# Side-chain chemistry at an antibody interface with HPr

A surface that mixes exposed hydrophobic side chains with charges and backbone polar groups poses a double problem: a binder must cover the former while compensating the latter for any water it displaces. The site considered here, on the phosphocarrier protein HPr from Fusibacter, is such a surface, and the binder is an antibody Fv. Every structure and effect described comes from a computational prediction of the interface, not from measurement.

Target sequence: MEKNLILTAEAGFHARPASIFAKKAMEYSGDVTITFEGKEINGKSVMSILTLGAVCDSAITIKVVGEEEALMMDQLVEIVETMK

Starting design: VH: DVQLQESGPSLVKPSQTLSLTCSVTGDSIGRKAWSWIRKFPGNRLEYMGFVLGAELIFYNPSLKSRISITRDTSKNQYYLDLNSVTTEDTATYYCANLLPSYWGQGTLVTVSA VL: DIVLTQSPATLSVTPGNSVSLSCRASQSVLSNLHWYQQKSHESPRLLIKYADELVSGIPSRFSGSGSGTDFTLSINSVETEDFGMYFCQQSHEDLLTFGGGTKLEIK

Predicted complex (target, then binder):
Amino acid sequence: MEKNLILTAEAGFHARPASIFAKKAMEYSGDVTITFEGKEINGKSVMSILTLGAVCDSAITIKVVGEEEALMMDQLVEIVETMK
Amino acid sequence: DVQLQESGPSLVKPSQTLSLTCSVTGDSIGRKAWSWIRKFPGNRLEYMGFVLGAELIFYNPSLKSRISITRDTSKNQYYLDLNSVTTEDTATYYCANLLPSYWGQGTLVTVSA
Amino acid sequence: DIVLTQSPATLSVTPGNSVSLSCRASQSVLSNLHWYQQKSHESPRLLIKYADELVSGIPSRFSGSGSGTDFTLSINSVETEDFGMYFCQQSHEDLLTFGGGTKLEIK
């Protein structure tokens, strides 16, 4: 399943939210990917998230594929929507 | 432009700790990830790890028991400590940024009795 | 660990001819593969990022292609300054890995 989000954090997808997101995604046995401006990266990798270059007001797409994907998506979306 | 410069000893004895400094100019190290990479004789490159703040550190699992990467934002420097070195740790050590796209010039460290 | 296998190990070419260098990943890295050149006594230089994006300042005779597991670096009309080592590197996982390299030498 896929979900489109707008980053509202002033510093974008920076170190702290990237770490929280990747750590949560690593608990998931299925696939988690993030797409920004045509670049698709592994959402379980802090380095990949940081290299994405997504800033405040960036539109990103989260893709989750696997068992209980709706539950995992809800958790990841909450991290993105509550990041500061 | 961002510039990175390694400094430290070129010769270290077995069982000692290899300690290197990376000095960064042209950018703040504060909110970015900074890496150590080494190149062995024979052209094999190995990613050693990165630091991002005091809270986020990644180490290559093969080095995890021996490696420490730290930083000092007031000096705009970050550091590599590699404990209990052997001759197999002889390599050129590079500091680098994210991706990486900026590399230091590299420093050869020889581990020899 | 993601293993990157580069071929050939050594490639001899006459300047003016074109070459292609191969990098194969042990599992999909999507397009998160990057190419570096390293000349003797120099640091690696990033040429191509994300499989096919030419880095600013790199000559247009360099190009990259591929996705998933199979990637190619192409050099159109090789010049004498192009010889050296070429490495691929993946950033798909936090443990970044490099290929074993291809040596490009003047015939």

Numbering is sequential along each chain and follows no antibody scheme. Binder residues carry the prefix VH or VL, and residues without one belong to HPr.

In the starting model, VH F50, VH L98 and VL L96 surround the helical residue M47, while VH L52 lies against A15 and L50, and VH L56 against V46. VL supplies the hydrogen bonds, which run from the strand residues E40 and N42 to the segment between S45 and T51. Each variant is built on the best design so far.

## The strand at K39 and the helix at T51

The first variant, VL E53→D, shortens a CDR-L2 glutamate that only grazes K39. Predicted binding is essentially unchanged, and the replacement is not kept. The aspartate forms a salt bridge with K39, and VL Y50 gains packing against T51. An ion pair at the rim probably repays little more than the cost of desolvating it.

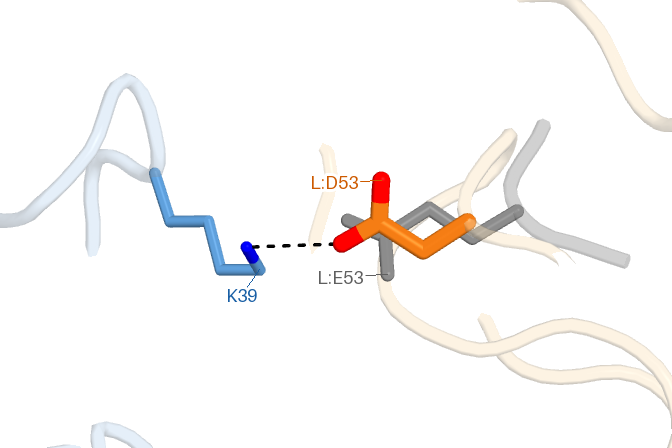
VL E53→D beside K39, with the old side chain in gray, the new one in orange and the target in blue. Each close-up shows one of several predicted models, with close polar atoms joined by dashes; a bond that most other predictions lack is treated as absent in the text.

In CDR-H3, VH L99→N replaces a leucine in marginal contact with T51. The modelled interaction is about as strong as before, so the starting design stays. The asparagine packs against T51 and VH A33 meets M47, but VH L98 leaves M47 and VL H92 loses its backbone hydrogen bond to S48. These gains and losses may cancel.

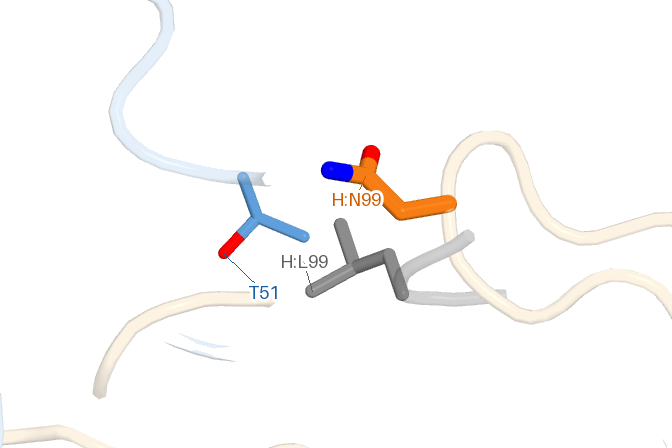
VH L99→N beside T51 of HPr.

VL N32→D puts a charge on a CDR-L1 residue that hydrogen-bonds to the backbone of E40. This is predicted to destabilize the complex severely and is discarded. The variant cannot be placed reliably on HPr, so its contacts are unknown. A plausible explanation is that the amide donates to a backbone carbonyl, which a carboxylate of the same size cannot do.

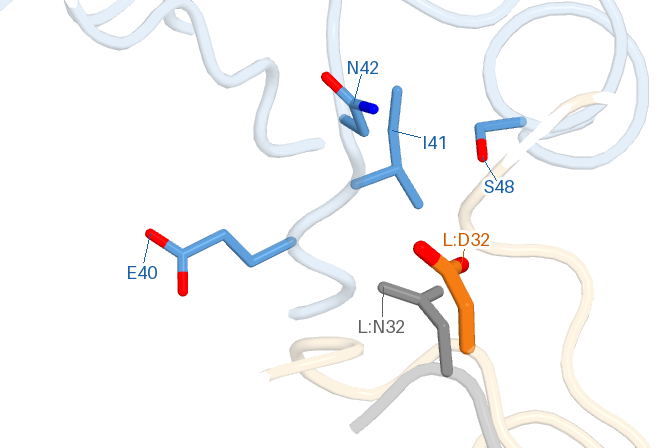
VL N32→D with target residues E40, I41, N42 and S48.

## Around N42 and S48

The variant VH L99→D/VL H92→Y alters both the leucine near T51 and a CDR-L3 histidine that rests on N42 and bonds through its backbone to N42 and S48. It is a better predicted binder, and both replacements are carried forward. The aspartate packs against T51, VH A33 takes over from VH L98 at M47, and the tyrosine keeps both contacts with N42 but not the bond to S48. A larger ring may cover N42 more effectively, although neither replacement can be credited separately.

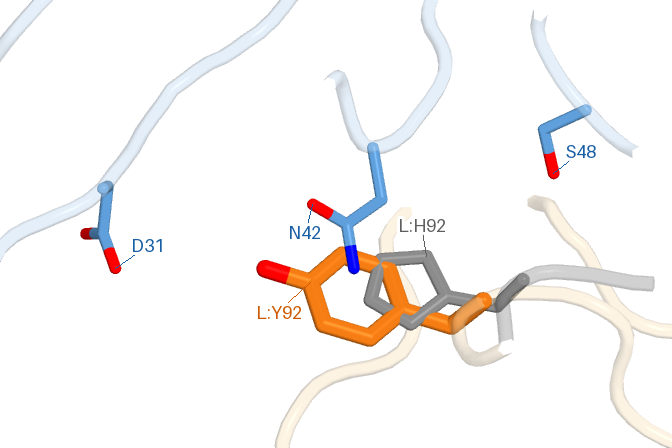
VL H92→Y with target residues D31, N42 and S48.

On this new background, VL N32→S substitutes a short hydroxyl side chain for the amide bonded to the E40 backbone. The modelled interaction gets weaker, and the asparagine stays. Serine only brushes E40, I41 and S48, while the neighbouring VL S31 picks up a bond to the E40 backbone. Serine appears too short for the role, and its neighbour seems an incomplete substitute.

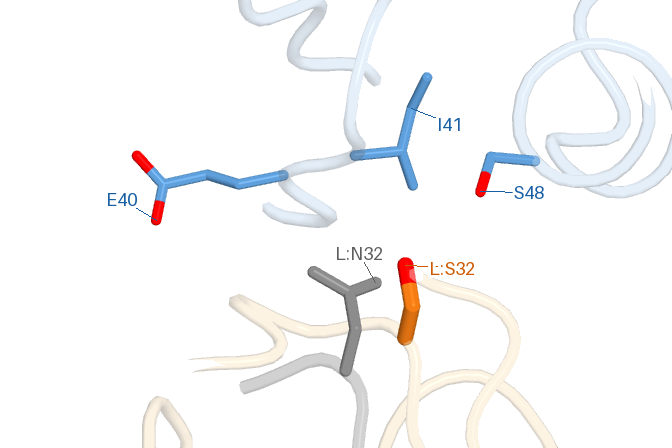
VL N32→S with E40, I41 and S48 of HPr.

VH L56→R/VL N32→I removes the same bonding amide and also changes a CDR-H2 leucine that now only skims S19. The pair is expected to hurt and is set aside. The isoleucine packs against I41 and the arginine against V46. Packing also appears between VH L52 and V46, VH E55 and R16, and VL Y50 and T51, yet the bond to E40 is gone, as is that from VL S91 to S48. The arginine may share the blame, but all three variants lacking VL N32 are consistent with a need for its amide.

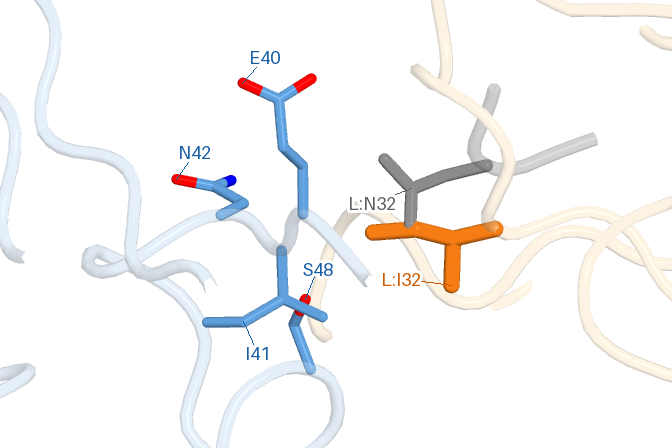
VL N32→I among target residues E40, I41, N42 and S48.

In VH L56→I/VL S91→N, the leucine near S19 changes together with a serine whose backbone bonds to S48. The result is neither a better nor a poorer predicted binder, and neither replacement is retained. Isoleucine makes fuller contact with S19, and asparagine preserves the bond to S48, as a main-chain interaction allows. The two effects could be small or could offset each other.

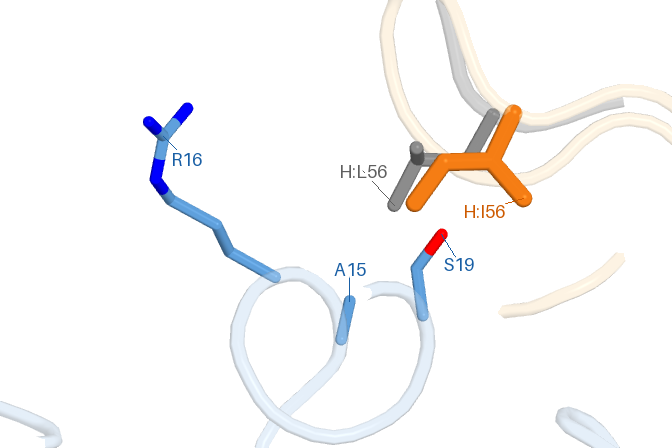
VH L56→I with target residues A15, R16 and S19.

VH L56→D/VL Y92→F places an acid at the position near S19 and removes the hydroxyl from the tyrosine lying on N42. Predicted stability hardly moves, leaving the best design so far in place. The aspartate forms salt bridges with R16 and K23 and a hydrogen bond to S19, VH F50 reaches V46, and phenylalanine retains both contacts with N42. The hydroxyl therefore looks dispensable, and desolvation may again absorb the value of the ion pairs, though the paired change leaves both inferences open.

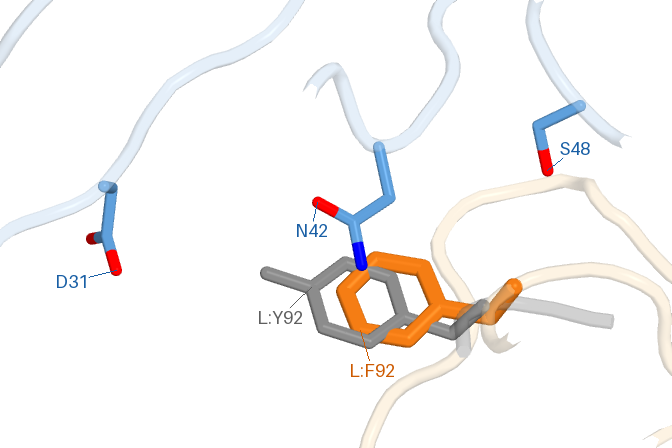
VL Y92→F with D31, N42 and S48 of HPr.

VL E93→D shortens a glutamate in loose contact with N42 and S45. It is expected to make little difference and is not adopted. The aspartate gains a hydrogen bond to N42, which perhaps only replaces one that water already provides.

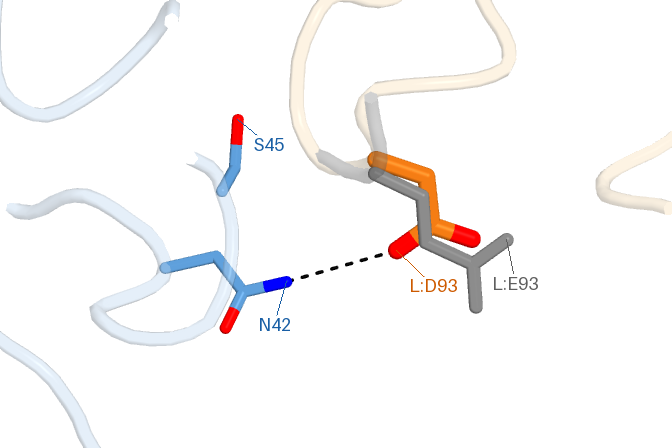
VL E93→D beside target residues N42 and S45.

VL S91→D introduces a carboxylate at the serine that bonds through its main chain to S48. This variant is a far poorer predicted binder and is rejected. The listed hydrogen bonds do not explain why, since that to S48 persists and the VL Y92 backbone adds another. Because the similarly sized asparagine is tolerated in an earlier pair, the likely cause is a negative charge enclosed near the target helix without a partner.

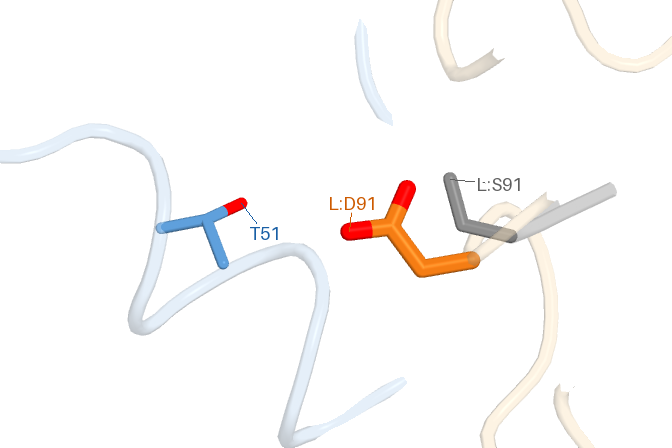
VL S91→D with T51 of HPr.

## The helix start at A15 and the flanking contacts

VH L52→S/VH A54→E changes two CDR-H2 residues, a leucine lying against A15 and L50 and an alanine with no persistent target contact. Together they are predicted to stabilize the complex, and this becomes the best design so far. Serine retains little of the leucine's packing, but the glutamate hydrogen-bonds to H14 and to the backbone of A15 and R16, and packs against the latter two. The first turn of a helix exposes NH groups that suit a carboxylate, so capping is a likely source of the gain. The serine may contribute by making room, but its share is not isolated.

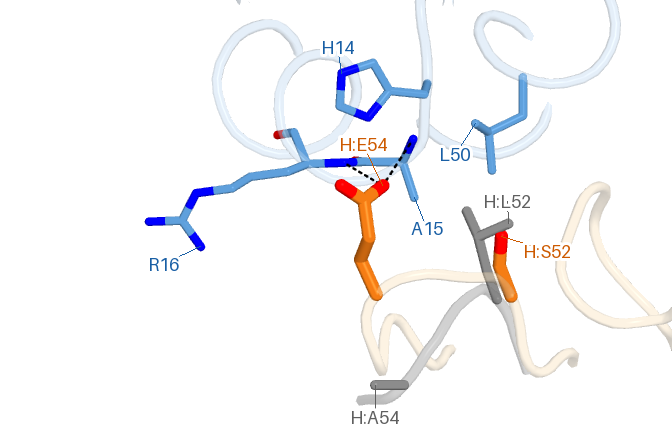
VH L52→S/VH A54→E with target residues H14, A15, R16 and L50, the old binder superposed on the new pose.

In CDR-H1, VH R31→W/VH S35→A replaces residues that lightly touch A11 and M47, respectively. The modelled interaction weakens, and both are left out. Neither new side chain holds a contact with HPr. Such slight losses explain little, and the cost may instead lie in how the loop is supported.

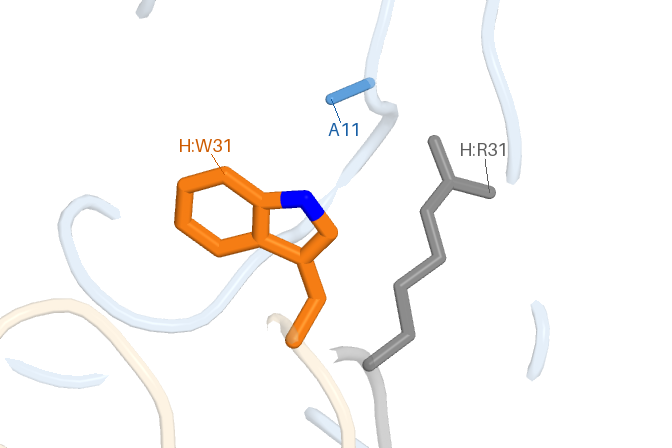
VH R31→W with A11 of HPr.

VL Y92→G removes the ring from a residue that both covers N42 and bonds to it through the backbone. This is expected to hurt greatly, so the tyrosine remains. Glycine keeps the hydrogen bond but loses the packing, and neither new bonds from VL Y50 to T51 nor contact between VL L96 and M47 compensates. The ring itself probably matters, in keeping with the tolerance of phenylalanine, and glycine may also loosen CDR-L3.

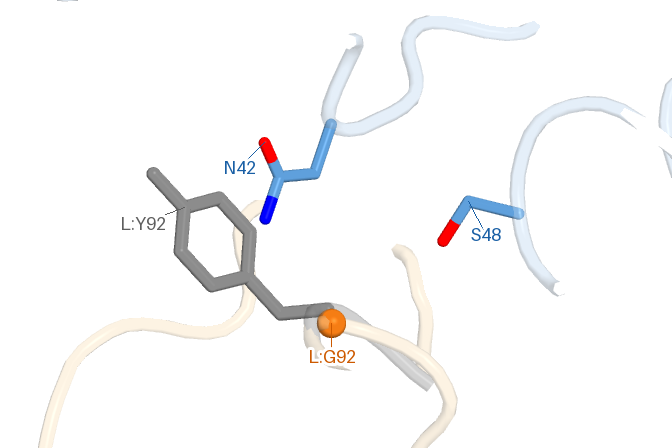
VL Y92→G beside target residues N42 and S48.

VH L56→I now appears alone, in a design where the leucine lies against A15, S19 and V46. The modelled interaction gets stronger, and the replacement is kept. Isoleucine packs against A15, R16 and S19, while VH F50 takes up V46. The β-branched shape may fit better beside the helix now engaged by VH E54. Its earlier neutral showing could reflect either the different CDR-H2 or the accompanying VL S91→N.

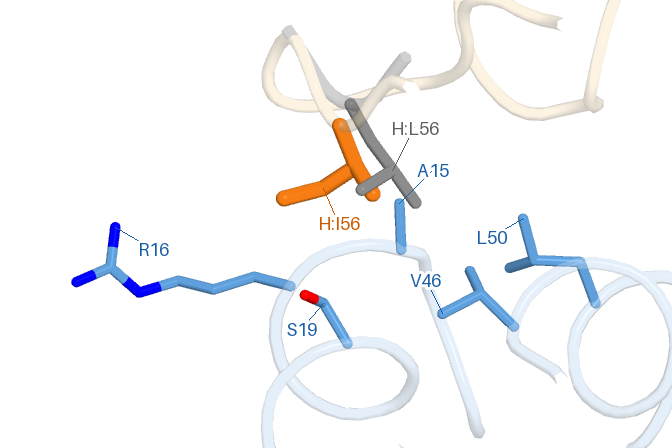
VH L56→I with A15, R16, S19, V46 and L50 of HPr.

VH R31→L/VL L30→I exchanges an arginine that now bonds to the A11 backbone and a leucine resting on E40. Predicted binding stays about level, and the pair is not carried forward. VH L31 has no lasting target contact, whereas VL I30 touches both E40 and I41. Either these peripheral contacts count for little, or the gain balances the loss.

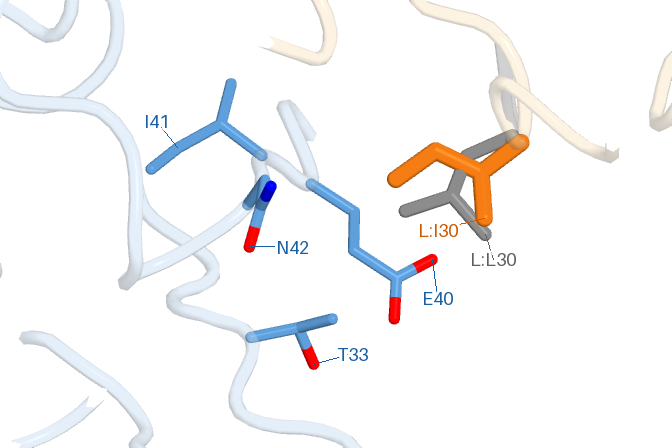
VL L30→I with target residues T33, E40, I41 and N42.

## The backbone at A15 and V46

VH E54→D/VL D94→S alters a carboxylate at the start of each of two helices. VH E54 bonds to H14 and the backbone of A15 and R16, and VL D94 to S45 and the backbone of V46 and M47. The combination is predicted to destabilize the complex strongly and is not kept. VH D54 bonds only to R16, and VL S94 holds S45 and V46 but not M47. VH A33 also leaves M47, and new VL contacts with M47, S48 and T51 do not make up the deficit. Both helices are probably less well capped, although the loss cannot be divided between the replacements.

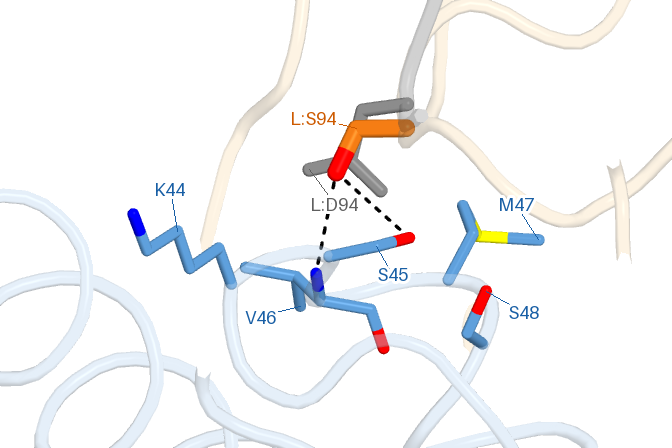
VL D94→S with target residues K44, S45, V46, M47 and S48.

## The interface as a whole

The best design overall carries VH L52→S/VH A54→E/VH L56→I/VH L99→D/VL H92→Y. It is a far better predicted binder than the starting design, and its interface is modelled with confidence.

Final design: VH: DVQLQESGPSLVKPSQTLSLTCSVTGDSIGRKAWSWIRKFPGNRLEYMGFVSGEEIIFYNPSLKSRISITRDTSKNQYYLDLNSVTTEDTATYYCANLDPSYWGQGTLVTVSA VL: DIVLTQSPATLSVTPGNSVSLSCRASQSVLSNLHWYQQKSHESPRLLIKYADELVSGIPSRFSGSGSGTDFTLSINSVETEDFGMYFCQQSYEDLLTFGGGTKLEIK

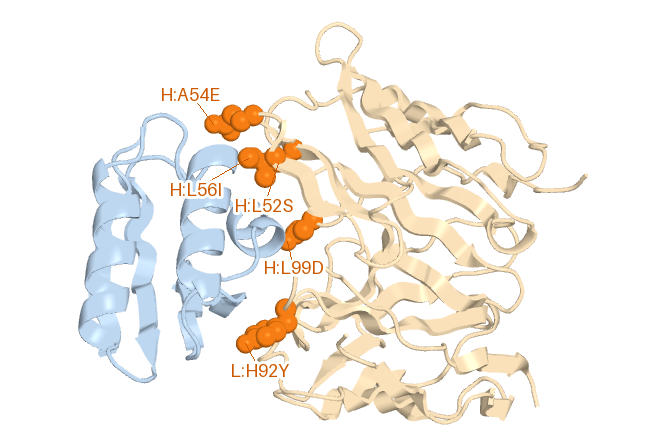
The final complex, with HPr in pale blue, the binder in pale orange and the side chains that differ from the start as orange spheres.

The predictions favor a carboxylate at each of two helix starts: glutamate at VH 54 for H14, A15 and R16, in company with serine at VH 52, and aspartate at VL 94 for S45, V46 and M47. Between them they favor hydrophobic cover, with VH F50 on V46 and M47, VH A33 on M47, and isoleucine at VH 56 along A15, R16 and S19. On the strand, they favor asparagine at VL 32 for the E40 backbone and an aromatic ring at VL 92 over N42. VH D99 lies against T51, though its own contribution is unresolved.

The same predictions argue against negative charge at VL 32 or VL 91, against glycine at VL 92, and against trimming both capping residues together. Extra salt bridges to K39, R16 or K23 bring no evident predicted gain. In these models, HPr responds best to side chains whose length and polarity match its exposed backbone, with close packing alongside.